Side-chain swaps in a minibinder against a mycobacterial NlpC/P60 protein

The starting design is a helical minibinder of 64 residues that lays its first helix across its target, an NlpC/P60 domain-containing protein from Mycobacterium.

Target sequence: MTGSIVEQARADAAVTPATPMAQREAIRRRVARLRAQQAHVLSARLRARRHRAALRALWYRMSRYGNRATGARAGIAVRAALSRLGCPYVWGATGPGQFDCSGLVQWAYAQAGIQLERTTYQQIRDGIAVPRSQVRPGDLVFPHPGHVQLAIGNNLVVEAPYSGASVRVSRLGSDVQIRRPL

Starting design: SLLKNDQDEWEFLIFVYLLIYASMTMEDEEEFDEYKEKSFKALAKNLGITVDDVRKLYEESEKQ

Modelled complex:
């Protein structure tokens, strides 16, 4: 790797002929720039690796506490939905890499062995109605009958919001209907 | 400890998960710092502890 950086710097310097001193100076400047670029790439790779490892470790800890905090199946659904952050919204999609709003929650609960209905209009009628003050992770949240989100705790939801957006975290709304699918 | 029950533990882990995710996906450092500060305050209020307590918990979680 180091050898190819020096070779590339030498090739670039040969395209701009000058005095021997100026040629050596151009090579030194090019090598310094290439090494800085290499250092940035390596640093970014190390940070990404650490973050992925941290997320995997955190995932394991969440499985432990999810079973205790909200029930095993709801905890599985929440972790499944969180694993899809960044996936694109696609109308009619049900996963694993693209979702519409009801498709995301349906897919998430399928990982827990619970089959939800396909559409938001069906999902809003199922399960137990829950007052907003008693929301817990895994509850289905409906800001209006045509949209569903998944409660994750901390007054937050995960959703596939609309075309052009990705699965994201949003704040739990104040005027919502909530269903606990069981 | 500052995390009194399984519900508090869950909420702290969600908070850490989302901060790590945000640190990977937000390009603007000022935007991320603002998000982080808001997240610390929100969790502190939710758990009934201080922002400094949340900061200490977060720093300890990074050592694991």
């Amino acid at each position: 790797m180091t050898g190819s950086i020096v070779e590339q710097a030498r090739a670039d310097a040969a395209v701009t002929p000058a005095t021997p001193m100026a040629q050596r100076e151009a090579i030194r400047r090019r090598v310094a720039r290439l090494r800085a670029q290499q250092a940035h790439v390596l640093s970014a790779r190390l940070r990404a690796r650490r973050h992925r490892a941290a997320l995997r470790a955190l995932w394991y800890r969440m499985s432990r506490y999810g079973n205790r905090a909200t029930g095993a199946r709801a905890g599985i659904a929440v972790r499944a939905a969180l694993s899809r952050l960044g996936c694109p919204y696609v109308w009619g999609a049900t996963g694993p890499g693209q979702f519409d709003c009801s498709g995301l929650v349906q897919w998430a609960y399928a990982q827990a062995g619970i089959q939800l209905e396909r559409t938001t209009y069906q999902q809003i009628r199922d399960g137990i109605a829950v007052p907003r003050s008693q929301v817990r992770p895994g509850d289905l949240v409906f800001p209006h009958p045509g949209h569903v989100q998944l409660a994750i705790g901390n007054n937050l939801v995960v959703e596939a919001p609309y075309s052009g957006a990705s699965v994201r975290v949003s704040r739990l709304g104040s005027d919502v209907q909530i269903r606990r699918p069981l | 400890s500052l995390l009194k029950n399984d519900q508090d533990e869950w909420e702290f882990l969600i908070f850490v998960y989302l901060l790590i995710y945000a640190s990977m996906t937000m390009e603007d450092e000022e935007e991320f710092d603002e998000y982080k500060e808001k997240s610390f305050k929100a969790l502190a209020k939710n758990l009934g502890i201080t922002v400094d307590d949340v900061r200490k918990l977060y720093e300890e979680s990074e050592k694991q």

That helix covers a largely nonpolar stretch of the target, including Leu55, Leu58, Met62 and Leu82, while the binder's second helix reaches a polar target loop at Asn154. All structures and outcomes here are computed, so each change in binding is a prediction, not a measurement. Every variant makes one or more swaps in the working design, the best binder so far.

1. What does L13E + L43R do? Binder Leu13 lies against target Leu58, Arg61, Met62 and Tyr65, while Leu43, in the second helix, grazes target Asn154. Predicted binding is far weaker, and the pair is dropped. The variant cannot be placed on the target with confidence. Burying a charge at position 13 is a plausible cause, but the two swaps cannot be separated.

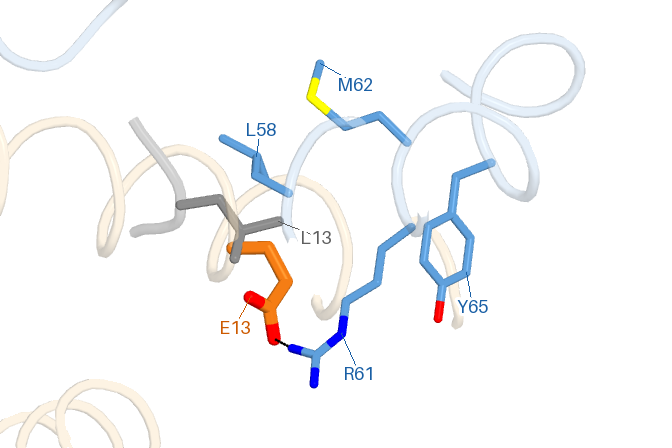
L13E beside target Leu58, Arg61, Met62 and Tyr65, with the old side chain gray, the new one orange and target residues blue. These views use one predicted model apiece and draw its polar contacts as dashes; the text goes by what most predictions agree on, which may be fewer bonds.

2. How does L13F fare, putting an aromatic ring in the same leucine's place? Predicted binding is about the same, so leucine stays. Phenylalanine meets the same four target residues, suggesting that this site accepts a larger nonpolar group without rewarding it.

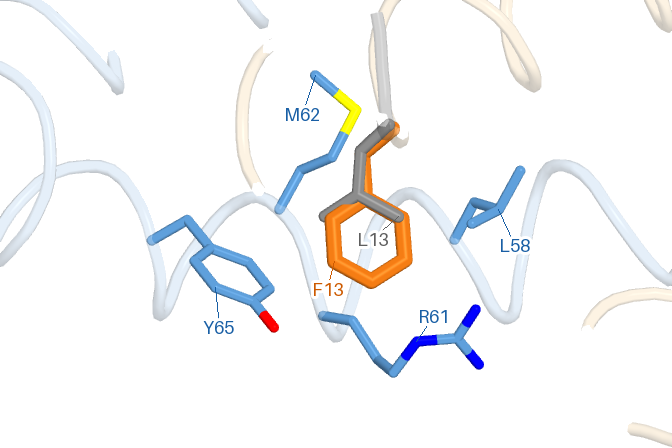
L13F with target Leu58, Arg61, Met62 and Tyr65.

3. What about L13F + L18E? The additional swap replaces binder Leu18, which rests on target Val169. This variant comes out far behind in the prediction and is set aside. It has no reliable modelled position. Since L13F alone is neutral, the likely culprit is Glu18, which brings a charge to a nonpolar contact.

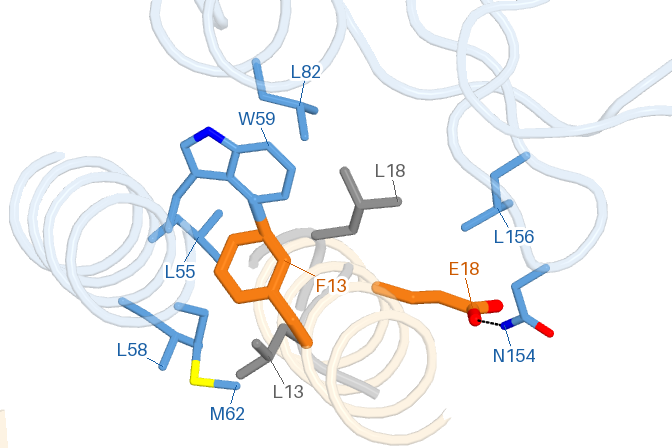
L13F + L18E with target residues including Leu58, Met62, Leu82 and Leu156.

4. What follows from Y17Q? Binder Tyr17 extends from the first helix to target Leu55, Leu58, Met62 and Leu82. The swap is predicted to diminish binding greatly, and tyrosine is kept. No trustworthy arrangement of the complex emerges. The smaller, polar glutamine probably cannot cover this hydrophobic patch as a broad ring does.

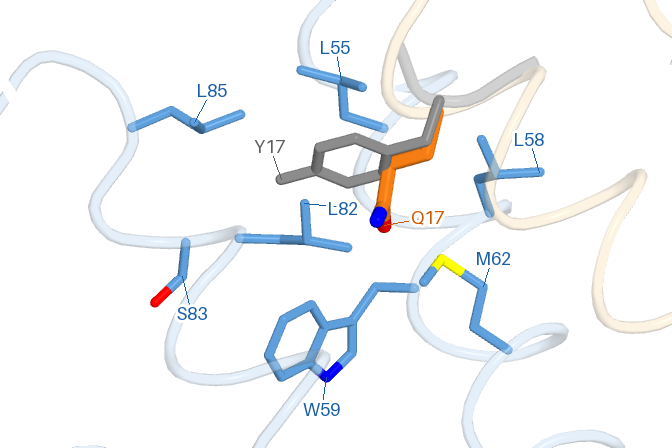
Y17Q laid onto the earlier design's pose, near target Leu55, Leu58, Met62 and Leu82.

5. Does removing one carbon with I20V matter? Binder Ile20 touches target His51 and Leu55. Predicted binding is stronger, and Val20 enters the working design. Valine keeps both partners, while binder Leu13 loses contact with target Leu58. A smaller branched side chain may fit more comfortably, though the contacts do not explain the gain.

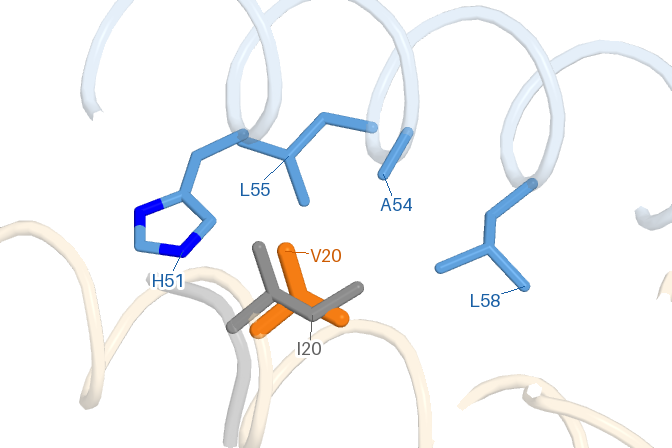
I20V with target His51, Ala54, Leu55 and Leu58.

6. What happens when D6E lengthens an acidic side chain? Binder Asp6, early in the first helix, touches target Arg68 and Ala69 and forms a salt bridge with the arginine. The swap is expected to hurt, so aspartate remains. Glutamate keeps the bridge, but both it and binder Trp10 lose target Ala69, while binder Tyr17 gains target Trp59. The extra length may loosen this end of the helix.

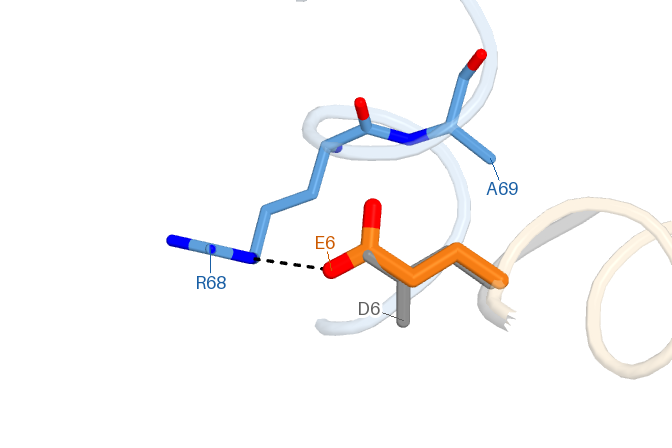
D6E beside target Arg68 and Ala69.

7. How does the design respond to W10H? Binder Trp10 sits among target Met62, Gly66, Ala69, Gly75, Val78 and Pro137, and hydrogen-bonds to the backbone of target Ile152. Predicted binding is much weaker, and tryptophan stays. The variant's placement is too uncertain to read contacts from. Histidine can donate a hydrogen bond too, but is probably too small and polar to fill this pocket.

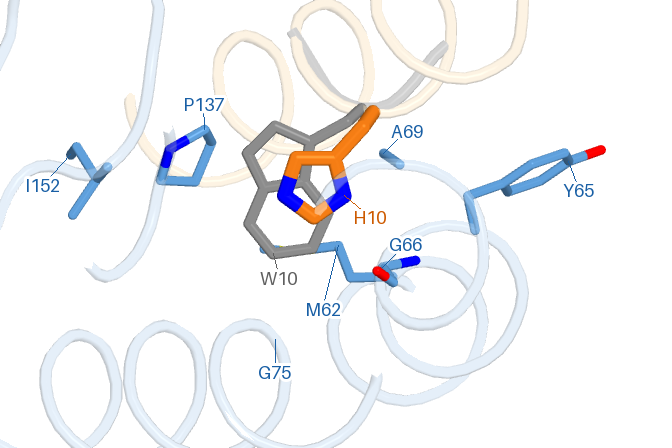
W10H overlaid on the earlier design's pose, among target Met62, Gly66, Ala69, Pro137 and Ile152.

8. What comes of E11D + S61W? Binder Glu11 touches target Asn154 and hydrogen-bonds to it through its own backbone; Ser61, in the third helix, only brushes target Arg61. The pair comes out ahead in the prediction, and both swaps are carried forward. Asp11 bonds to the backbone of target Asn154, and Trp61 lies on target Ala54 and Leu58. Binder Trp10, Tyr17 and Asn46 also gain contacts with target Tyr65, Trp59 and Asn155, respectively. A closer fit at the loop or added nonpolar cover could be responsible; this variant cannot tell which.

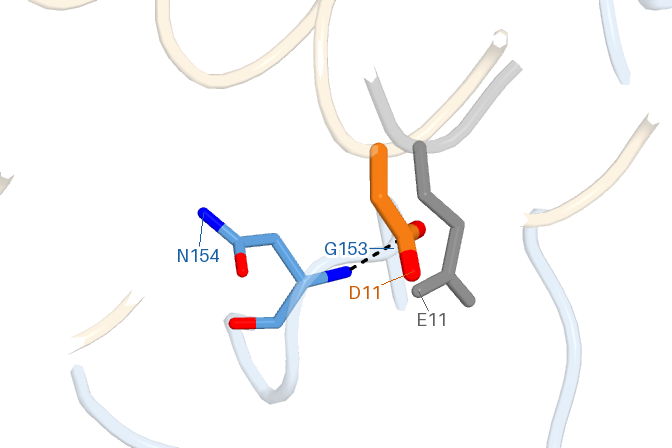
E11D next to target Gly153 and Asn154.

9. Does L43V make a difference? Binder Leu43 has only a glancing contact with target Asn154. The prediction is essentially level, and the working design keeps leucine. Valine makes fuller contact with that asparagine, but a nonpolar group against a polar loop residue probably earns little.

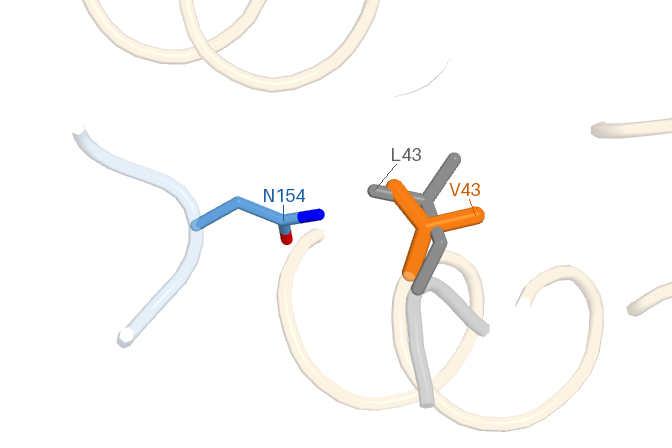
L43V beside target Asn154.

10. Where does E9D + L43Y land? Binder Glu9 leans on target Tyr65, and binder Leu43 again just reaches target Asn154. The variant comes out behind in the prediction and is not kept. Asp9 retains its neighbor and adds a salt bridge to target Arg68, while Tyr43 settles against target Asn154. These added contacts leave the loss unexplained, and neither swap can be blamed alone.

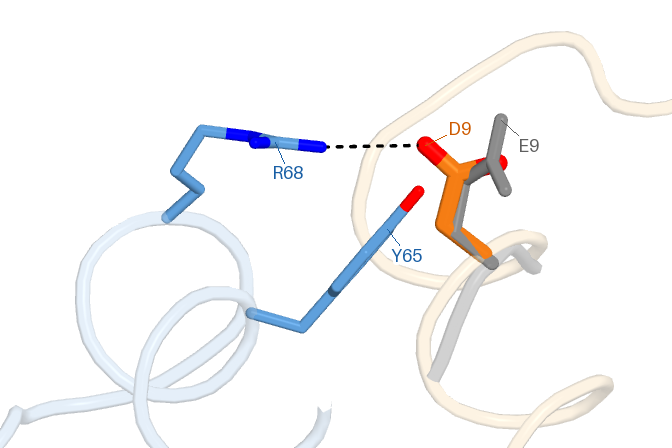
E9D with target Tyr65 and Arg68.

11. What is the effect of F15M? Binder Phe15, in the first helix, skims target Asn154. The swap is predicted to boost binding, and Met15 joins the working design. Its contact with the target is just as faint, so the cause is unclear. A flexible chain may be easier to accommodate beside the loop than a rigid ring.

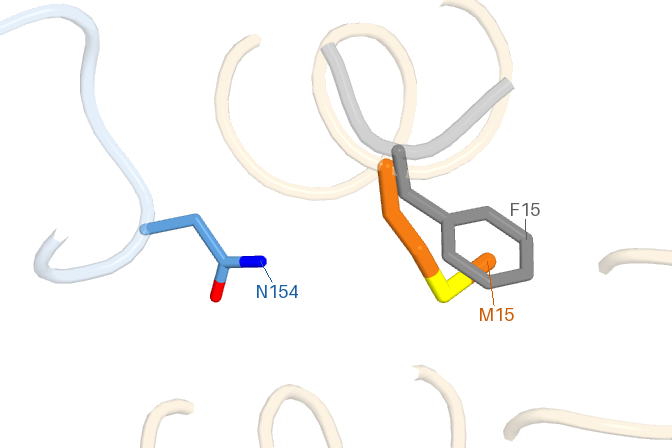
F15M near target Asn154.

12. What if N46D turns an amide into an acid? Binder Asn46, in the second helix, hydrogen-bonds to target Asn154 and Asn155, including the backbone of the former. Predicted binding is weaker, so asparagine is retained. Aspartate keeps only the bond to target Asn155. It lacks the amide's hydrogen-bond donor, and its negative charge may be costly to hold against this loop.

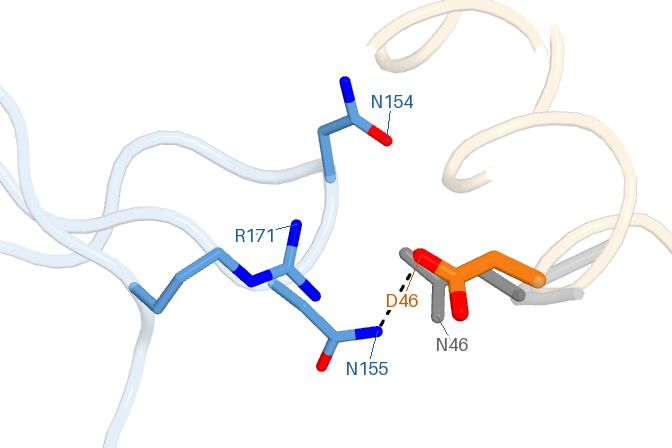
N46D with target Asn154, Asn155 and Arg171.

13. How does D11E + N46E compare? Binder Asp11 bonds to the backbone of target Asn154, and binder Asn46 to both loop asparagines. Together the swaps are expected to hurt badly, and neither is adopted. Glu11 keeps the backbone bond and touches target Gly153 and Asn154, but Glu46 hardly meets the loop. Either long, acidic side chain could fit poorly here.

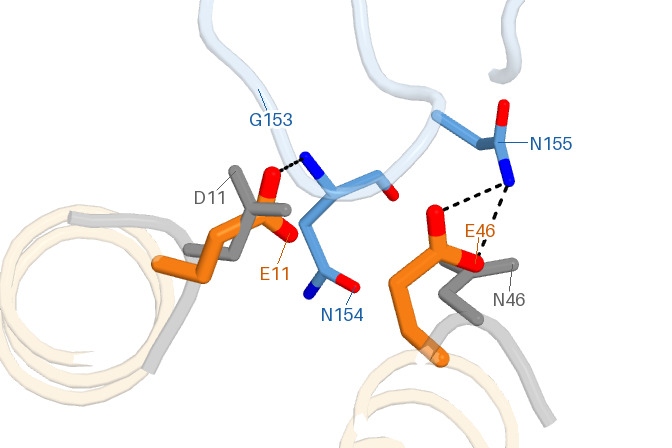
D11E + N46E by target Gly153, Asn154 and Asn155.

14. And N46H, which puts a ring in place of the amide bonded to target Asn154 and Asn155? Predicted binding is little changed, and Asn46 stays in the binder. Histidine rests against target Asn154 with none of the original hydrogen bonds. Those bonds therefore seem replaceable, which points to charge as the likelier problem with aspartate.

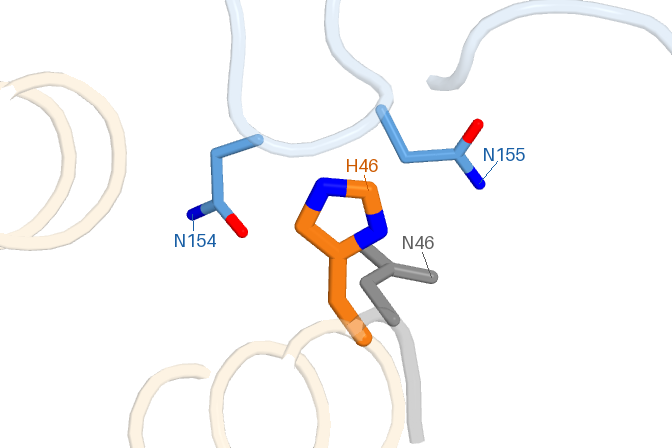
N46H beside target Asn154 and Asn155.

15. What does D11E do alone? Binder Asp11 touches target Asn154 and bonds to its backbone. This swap is predicted to diminish binding sharply, so Asp11 is kept. Glutamate still hydrogen-bonds there, and binder Trp10 and Tyr17 even gain target Ala69 and Met62, respectively, so the contacts do not account for the drop. The shorter acid may suit the spacing to the loop. This suggests that position 11 contributes to the gain in variant 8 and could suffice for the loss in variant 13.

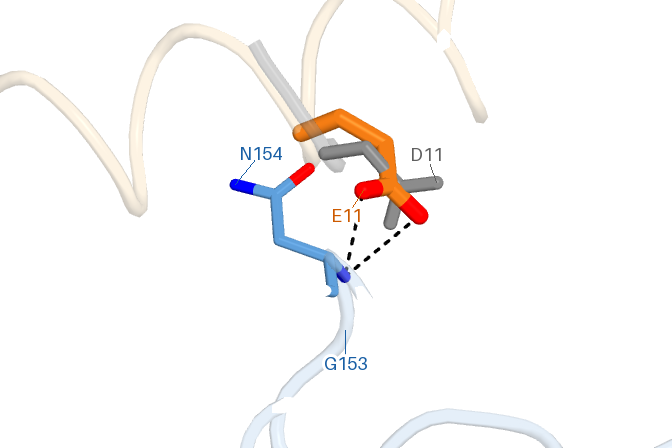
D11E with target Gly153 and Asn154.

16. How does removing a charge with E9T play out? Binder Glu9 lies alongside target Tyr65. The variant roughly ties in the prediction, leaving the working design as it is. Threonine keeps that contact, though binder Asp6 loses target Ala69. Position 9 apparently needs neither a long side chain nor a charge.

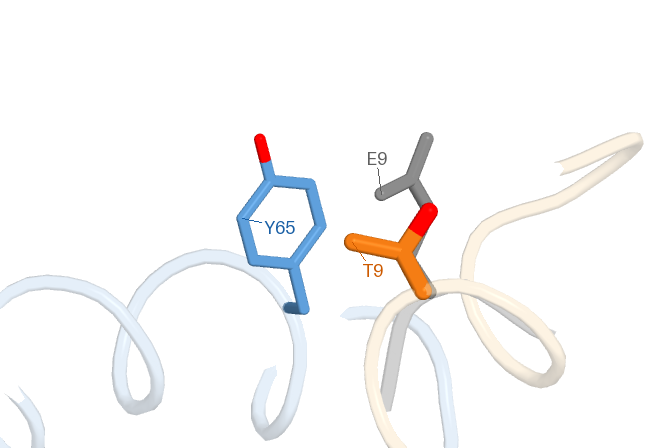
E9T next to target Tyr65.

17. What results from M24A? Binder Met24, late in the first helix, touches target His51. Predicted binding holds about steady, and methionine remains. Alanine still reaches the histidine, and binder Tyr17 picks up target Met62. Most of methionine's length seems to add little at this edge of the interface.

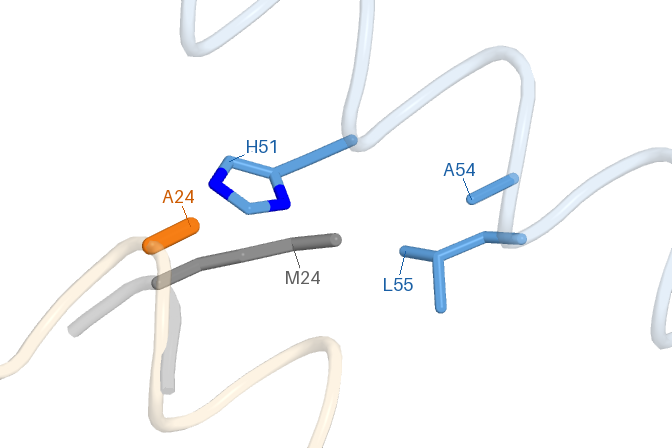
M24A with target His51, Ala54 and Leu55.

18. What does D6E + M15A bring? Binder Asp6 touches target Ala69 and forms a salt bridge with target Arg68, while binder Met15 grazes target Asn154. Predicted binding is weaker, and the pair is dropped. Glu6 touches only the arginine, now without a bridge, and Ala15 remains at the fringe. D6E is also unfavorable alone, so it may explain the loss, leaving the effect of M15A unknown.

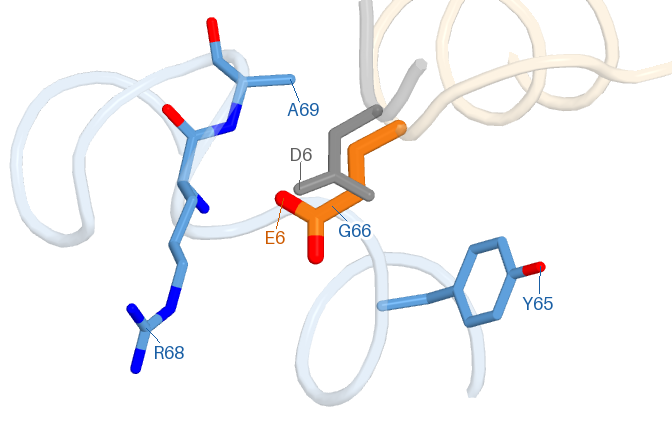
D6E among target Tyr65, Gly66, Arg68 and Ala69.

The best design of the series carries E11D + F15M + I20V + S61W. It comes out far ahead of the start in the prediction, and its interface is modelled with confidence.

Final design: SLLKNDQDEWDFLIMVYLLVYASMTMEDEEEFDEYKEKSFKALAKNLGITVDDVRKLYEEWEKQ

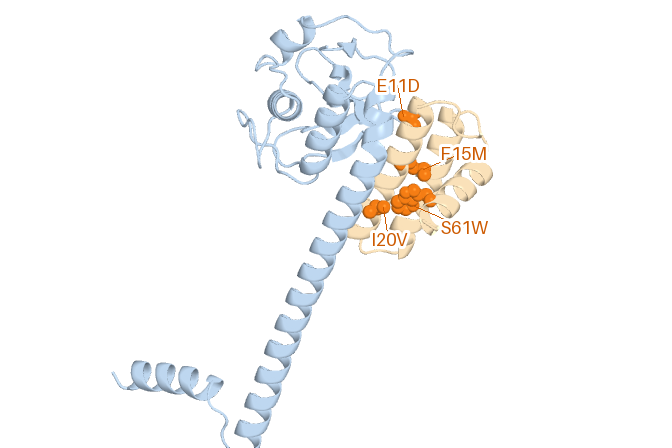
The whole final complex, with the target pale blue, the binder pale orange and side chains that differ from the start as orange spheres.

Against this target, the predictions favor a helix with a hydrophobic face built around large aromatics: binder Trp10 in the pocket by target Met62, Val78 and Pro137, and binder Tyr17 over target Leu55, Leu58 and Leu82. Binder positions 13 and 18 appear best kept nonpolar, with leucine or phenylalanine serving at 13, and valine is preferred to isoleucine at 20. Methionine is preferred to phenylalanine at 15. Binder Trp61 adds nonpolar contact, although its own contribution is untested.

Around that face, the predictions favor short acids, with binder Asp6 at target Arg68 and binder Asp11 at target Asn154, plus asparagine or histidine at binder position 46. Positions 9, 24 and 43 tolerate threonine, alanine and valine, respectively. The changes to avoid are smaller polar replacements for the aromatic anchors, charges on the hydrophobic face, glutamate at 6 or 11, and an acid at 46.